The binder in these trials, a nanobody, covers a surface of helices, strands and connecting loops on an HTH hxlR-type domain-containing protein from Pseudomonadota. All structures and effects on binding described here come from computational prediction, with none measured at the bench.

Target sequence: MKRKSLEHFNCSWAQAAEAVGDKWSIMIIRDAFYGVKTFSAFVKSIGIAKNILTQRLEHLQKHEIIEKRPVGLGSSRFEYCLTEKGFALFPAIIALGQWGDKWIFGEGKEPLIVVDMESKQPLEQVSVKASDGRKLSLRDITFVAGEGASENTQKTADEISKFW

Starting nanobody: QVQLQESGGGLVQAGGSLRLSCAASGSTFGINYYGWYRQAPGKQRELVAVIYSRRTEYADSVKGRFTISRDNAKNTVYLQMDSLRPEDTAVYYCNAPGPGDDDDLYWGQGTQVTVSS

Structure prediction before any mutation:
């Protein structure tokens, strides 16, 4: 079954969703942050079917989120490692988990709490901030076309700014 | 399922150059590691060069003379061999890992390189 690709969209969110926007990709990336590195360990930790894991790892490798590295030069053993691009997803994965803690499980019912290694305190909620450090809400933002905008994107940005 | 096919081997005089190719076919999406190995008669197979992500690494015996590169659009990896020496005479193989944990490696059938003095 062919899935509709978002790779042609002039939209950062569409491109990100194409790369990492499915449940298995999100779970693989999260477990990679926890140090899961082998195929069998991913199967065990996520409970994902092997054929699906194969497809998702190929997808994440295609998008340069994860890569297979030899454990040593010339080794026949390999491990899956996050790339720099993959590590850059850390704040987004944390924010998604914090959202799940609050809205799906509820305060005091979190299954796993991410803490600061030194203080042992829960992380502060990920927030959206202005360049001057002010914490921003949805009411405080708008959209403008960037240099990468297609003509259609410029029209969309103009229309959105009129109503916002 | 990945198949690897080497080509570009042949006979060359010492000091000459050859460019080997390793064409990958089948389920090649996501393969981001390739290795080149060689095996001379009566010797064990040895690493020549690897390419993965944005890194390349070389065996000491070929540094400065061999260059590994890849063309993702063609699913092909190259080994440019310059300043060839008779001791470079070997069958050259490329490999890539499969998805699993075991010795899950894809190998090509090899291409012969012969360097005459």
């Amino acid at each position: 079954m062919k899935r509709k690709s978002l790779e042609h969209f002039n939209c950062s969110w569409a491109q990100a969703a194409e790369a990492v926007g499915d449940k298995w990709s999100i779970m693989i990336i999260r477990d990679a942050f926890y140090g899961v590195k082998t195929f069998s360990a991913f199967v065990k930790s996520i409970g994902i079917a092997k054929n699906i894991l194969t497809q998702r790892l190929e997808h994440l490798q295609k998008h340069e989120i994860i890569e297979k590295r030899p454990v040593g030069l010339g080794s026949s053993r390999f491990e899956y490692c996050l790339t720099e691009k993959g590590f850059a997803l850390f704040p987004a994965i944390i924010a998604l988990g914090q959202w799940g803690d609050k809205w799906i499980f509820g305060e005091g019912k979190e299954p796993l709490i991410v803490v600061d290694m030194e203080s042992k305190q829960p992380l502060e909620q990920v927030s959206v901030k202005a360049s001057d450090g002010r914490k921003l809400s949805l009411r405080d933002i708008t959209f403008v076309a960037g240099e990468g905008a297609s003509e259609n994107t410029q029209k969309t940005a103009d229309e959105i700014s009129k109503f916002w | 399922q990945v198949q690897l096919q080497e080509s570009g081997g042949g006979l060359v005089q010492a000091g000459g150059s050859l460019r080997l190719s390793c064409a990958a076919s089948g389920s090649t999406f996501g393969i981001n590691y390739y290795g080149w190995y060689r095996q001379a008669p009566g010797k064990q197979r040895e690493l020549v060069a690897v390419i993965y992500s944005r890194r390349t690494e070389y065996a000491d015996s070929v540094k400065g003379r061999f260059t590994i590169s890849r063309d993702n659009a063609k699913n092909t990896v190259y080994l440019q061999m310059d300043s060839l020496r008779p001791e470079d005479t070997a069958v050259y193989y490329c490999n890539a890992p499969g998805p699993g944990d075991d010795d899950d490696l894809y190998w090509g059938q090899g291409t012969q390189v012969t360097v005459s003095s």

Numbering runs sequentially along each chain, without an antibody numbering scheme. Swaps are always in the binder, whose three binding loops are CDR1, CDR2 and CDR3. Each trial is compared with the best design so far, the current lead.

## Trial 1: N32F/P99A

Against the starting design, N32F/P99A likely wins on binding by a wide margin. In CDR1, Asn32 touches the target's Glu67 and hydrogen-bonds to its Lys68 backbone, whereas Phe32 lies against target Glu58, Gln61 and Lys62. Their side-chain carbons plausibly make a good bed for a ring. In CDR3, Ala99 gives up the proline's contact with target Thr54 and its backbone hydrogen bonds to Lys68 and Tyr80.

The binder also shifts, bringing its Phe29 onto target Thr54 and its Arg54 onto Glu64, while its Ser53 loses a hydrogen bond to Glu67. Neither swap can be credited alone, and both carry forward.

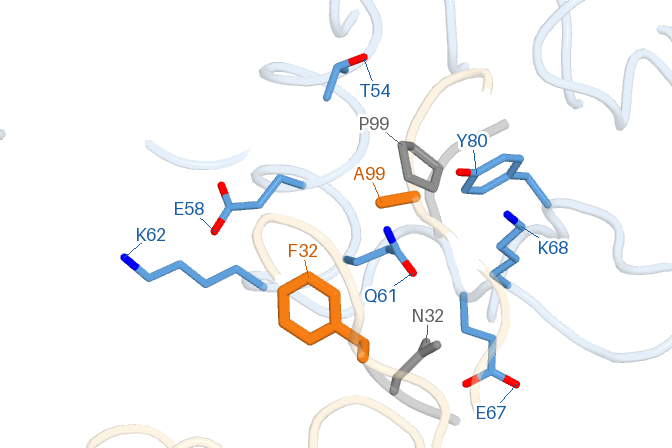
N32F/P99A near target Thr54, Glu58, Gln61, Lys62 and Lys68, with old side chains gray, new ones orange and target residues blue. Throughout, dashed lines are the polar contacts of just the one model drawn; a bond that most other predictions lack is treated as absent in the text.

## Trial 2: S53G

When you put S53G into the binder, predicted affinity falls sharply. Ser53 in CDR2 only grazes the target's Gln61, Lys62 and Glu64, yet the glycine variant cannot be placed reliably. Such light contacts explain little, though glycine may make the loop too flexible.

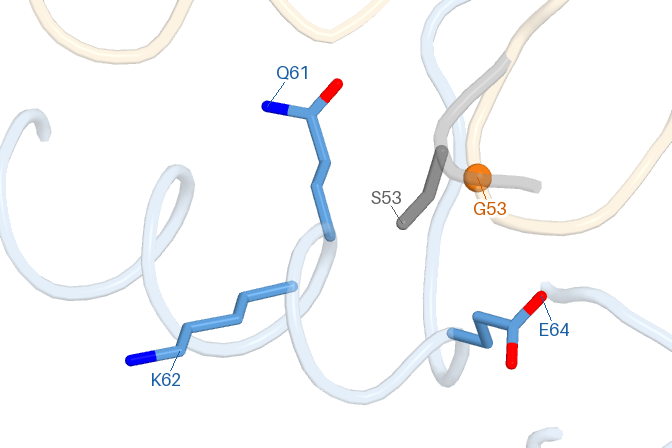
S53G, laid onto the earlier pose, near target Gln61, Lys62 and Glu64.

## Trial 3: G30R/Y33L

With G30R/Y33L in place, the target is predicted to be engaged far worse than by the current lead. In CDR1, Gly30 skims target Glu58 and Gln61, and Tyr33 rests against target Pro70 and Phe78. The variant has no dependable pose. Arginine may crowd the helix, or leucine may be a poor substitute for a flat ring.

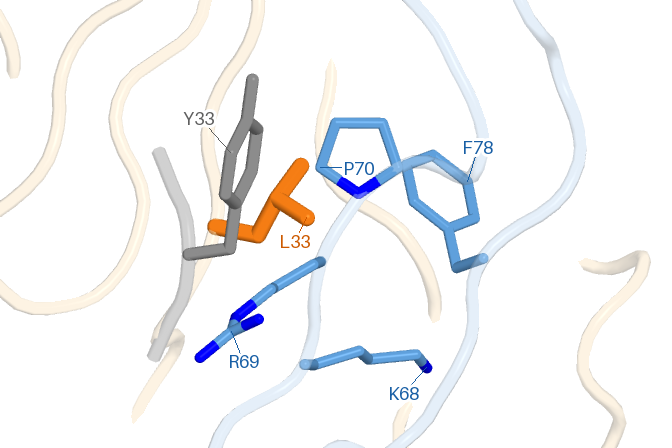
Y33L beside target Pro70 and Phe78.

## Trial 4: D101Y

Against the current lead, D101Y likely loses heavily on binding. Asp101 in CDR3 touches the target's Phe39 and forms a salt bridge with its Lys50. With tyrosine, no convincing complex emerges. The ring may be too bulky to preserve a polar contact with the lysine.

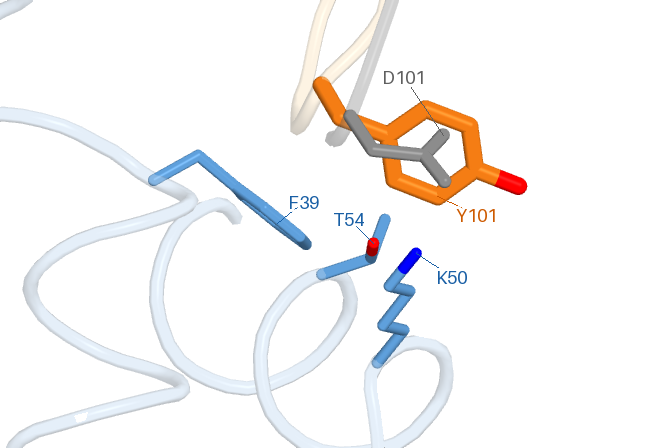
D101Y near target Phe39, Lys50 and Thr54.

## Trial 5: S53T

When you put S53T into the binder, predicted affinity rises. Where serine only brushes the surface, Thr53 hydrogen-bonds to the backbone of target Gln61 and nestles against Lys62 and Glu64. The added methyl group probably fills a little space and steadies the hydroxyl. Thr53 joins Phe32 and Ala99 in the current lead.

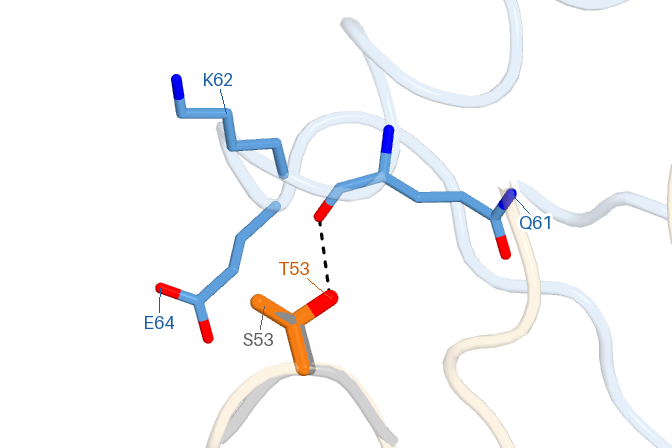
S53T beside target Gln61, Lys62 and Glu64.

## Trial 6: T53R/R54Y

With T53R/R54Y in place, modelled engagement is much weaker than the current lead's, and the pose is uncertain. These CDR2 swaps remove both the threonine's hydrogen bond to target Gln61 and the salt bridge from binder Arg54 to target Glu64. Moving the positive charge one position along apparently does not compensate.

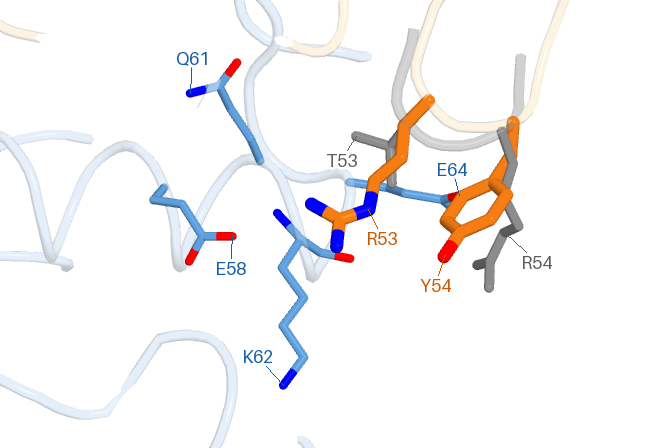
T53R/R54Y near target Gln61, Lys62 and Glu64.

## Trial 7: G98L

G98L likely loses to the current lead on binding, and by a lot. Gly98 in CDR3 hydrogen-bonds through its backbone to the target's Lys68, while the leucine variant finds no trustworthy pose. Glycine allows backbone angles that other residues resist, so leucine may distort the loop that presents this bond.

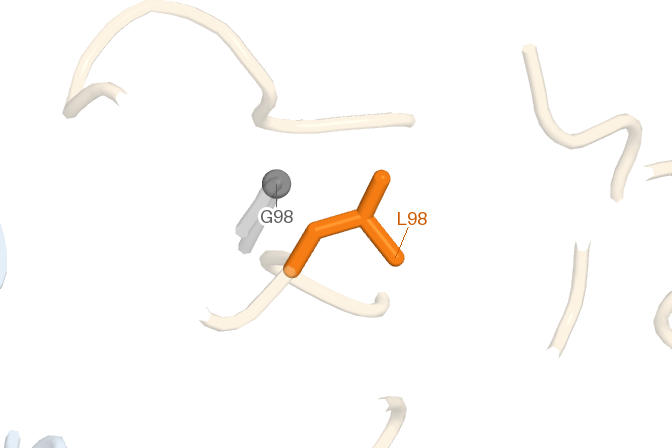
G98L, with no target residue close enough to be drawn.

## Trial 8: P97Y

When you put P97Y into the binder, expected affinity drops steeply. Tyr97 in CDR3 keeps the proline's contacts with target Lys68 and Phe78 and adds a hydrogen bond to the Lys68 backbone. However, the pose shifts. Although binder Ala99 reaches target Glu58, binder Phe29 leaves Thr54 and Glu58, and binder Gly30 loses the current lead's backbone hydrogen bond to Gln61. The local gain seems to cost CDR1 its hold on the helix.

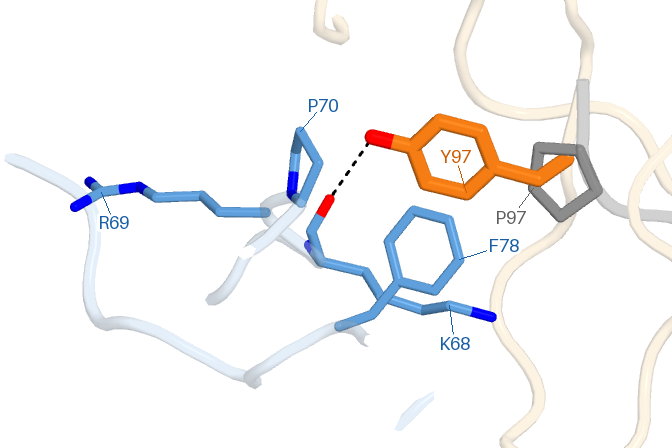
P97Y near target Lys68 and Phe78, with the old binder laid onto the new pose.

## Trial 9: G30K/P97R

With G30K/P97R in place, the target is expected to be held far less well, and no reliable pose appears. Lysine adds bulk where binder Gly30 bonds to target Gln61. Arginine replaces a rigid proline with a long cation near the target's positive Lys68. Either could be disruptive.

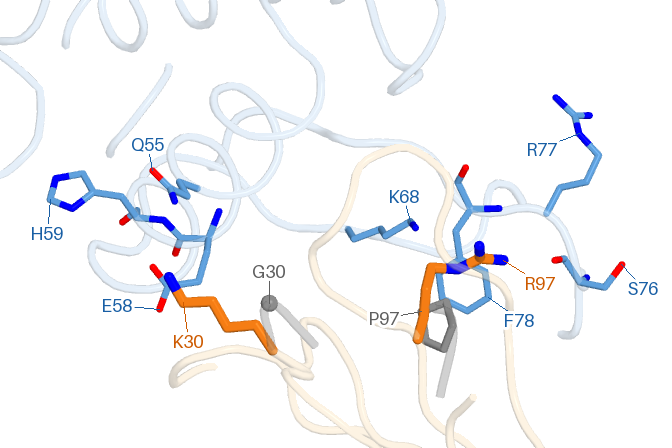
G30K/P97R, laid onto the earlier pose, near target Glu58, Lys68 and Phe78.

## Trial 10: D101Q

Against the current lead, D101Q likely ties on binding. Gln101 still touches target Phe39, and a hydrogen bond to Lys50 replaces the salt bridge. Read alongside D101Y, this suggests that the site needs a modestly sized polar group, with charge optional. The current lead keeps Asp101.

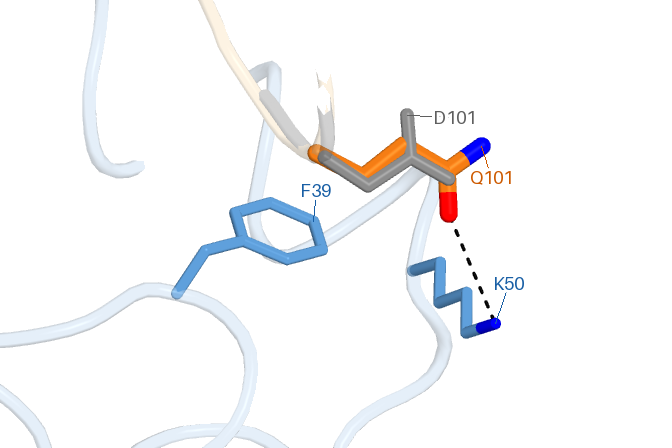
D101Q beside target Phe39 and Lys50.

## Trial 11: F32Q/G100A

When you put F32Q/G100A into the binder, computed affinity falls a long way and the placement becomes doubtful. Glutamine removes the ring lying against target Glu58, Gln61 and Lys62. Alanine adds a methyl where Gly100 in CDR3 skirts target Phe39, Thr54, Lys68 and Tyr80. Lost packing and a strained loop are both possible causes.

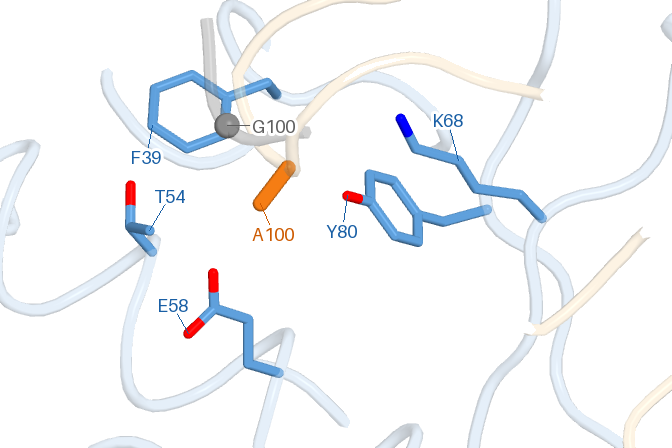
G100A near target Phe39, Thr54, Lys68 and Tyr80.

## Trial 12: Y52R

With Y52R in place, predicted engagement is far poorer than the current lead's. Tyr52 in CDR2 lies along the target's Glu67 and Arg69, and the arginine variant has no credible pose. Arginine could pair with the glutamate, but losing the ring and approaching another positive charge probably outweigh that.

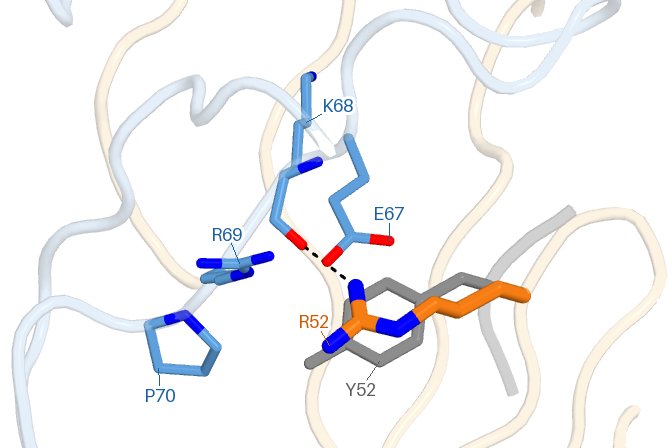
Y52R near target Glu67 and Arg69.

## Trial 13: F29W/G100S

Against the current lead, F29W/G100S likely loses badly on binding, with the pose left unresolved. Tryptophan may be too large where Phe29 in CDR1 meets target Thr54 and Glu58. Serine, like alanine earlier, gives binder position 100 a side chain. Glycine may matter there, but neither replacement is tested alone.

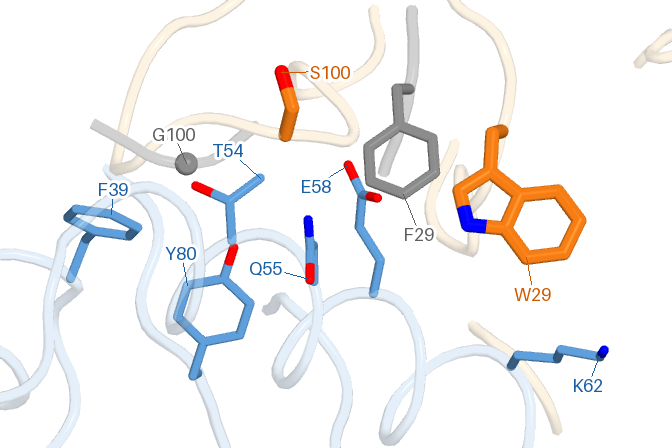
F29W/G100S near target Phe39, Thr54, Glu58 and Tyr80.

## Trial 14: D102S/L105F

When you put D102S/L105F into the binder, predicted affinity declines greatly. Locally, CDR3 changes little: position 102 still just brushes target Lys68, and Phe105 meets target Ser76 and Phe78 as leucine does. The losses appear in CDR1, where Phe29 leaves target Thr54 and Gly30 loses its bond to Gln61. The contacts do not show how the effect travels there.

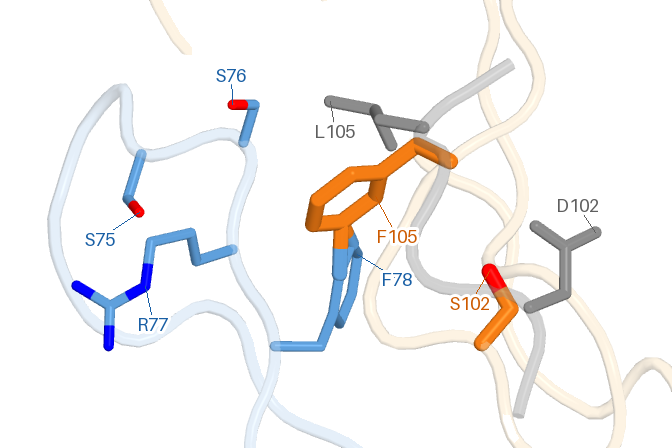
D102S/L105F near target Ser76 and Phe78.

## Trial 15: R54Y/P97M

With R54Y/P97M in place, the target is predicted to be engaged much worse, with no well-defined pose. Tyrosine cannot make the arginine's salt bridge to target Glu64, and methionine gives up the proline's rigidity beside target Lys68 and Phe78. Both positions figure in earlier losses, but their shares here cannot be separated.

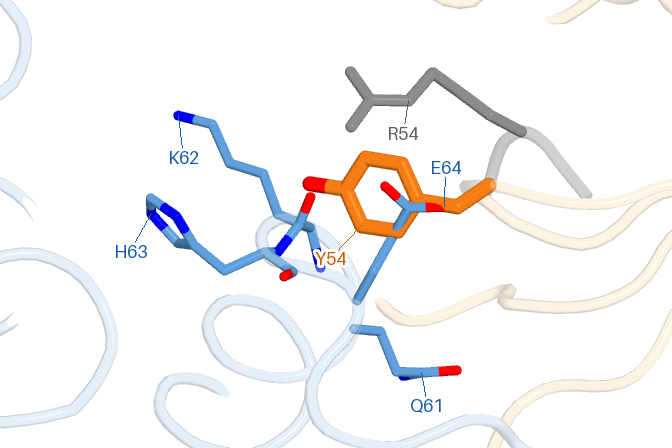
R54Y, laid onto the earlier pose, near target Lys62 and Glu64.

## Trial 16: Y33F/T53Y

Against the current lead, Y33F/T53Y likely loses on binding by a large margin. Phe33 preserves the contacts with target Pro70 and Phe78. Tyr53 touches target Glu64 but lacks the threonine's hold on Gln61 and Lys62. Binder Gly30 also loses its bond to Gln61, and binder Arg54 its packing against Glu64. Bulk at position 53 is the likelier cause, though this remains an inference.

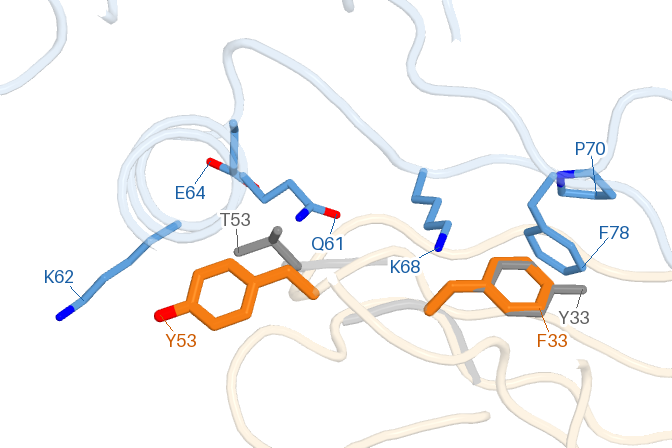
Y33F/T53Y near target Gln61, Lys62, Glu64, Pro70 and Phe78.

## What the target wants

The best design overall is N32F/S53T/P99A, from trial 5. Its interface is modelled with confidence, and it is predicted to bind far better than the starting nanobody.

Final nanobody: QVQLQESGGGLVQAGGSLRLSCAASGSTFGIFYYGWYRQAPGKQRELVAVIYTRRTEYADSVKGRFTISRDNAKNTVYLQMDSLRPEDTAVYYCNAPGAGDDDDLYWGQGTQVTVSS

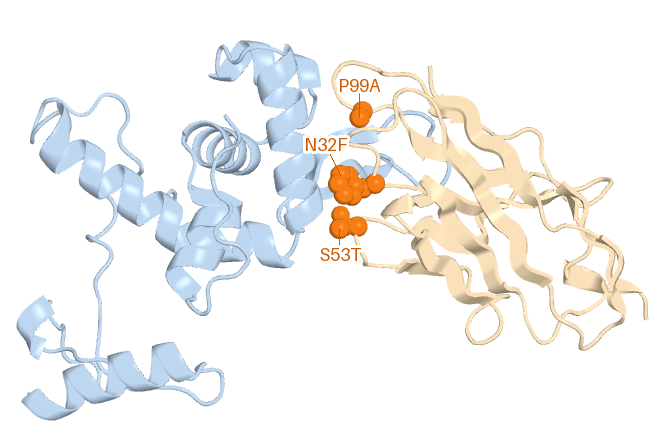
The final complex, with the target pale blue, the binder pale orange and side chains that differ from the start as orange spheres.

Along the target's helix from Thr54 to Lys62, the predictions favor binder Phe29 and Phe32 lying against the surface, with Gly30 bonding to Gln61. At the helix's end, they favor compact, hydroxyl-bearing Thr53, with Arg54 paired to target Glu64.

Across the target's strands, they favor binder Tyr52 over Glu67 and Arg69, a ring at binder position 33 against Pro70 and Phe78, and Leu105 beside Phe78. CDR3 fares best with Pro97 and Gly98 at target Lys68, followed by small Ala99 and Gly100. At binder position 101, aspartate or glutamine serves target Lys50 about equally well.

The predictions disfavor glycine at binder position 53, arginine at 52, and large side chains at 97, 98 or 101. Paired swaps argue more tentatively against bulk at 30, 53 and 100. Above all, avoid buying a local contact at the expense of CDR1's fit against the helix.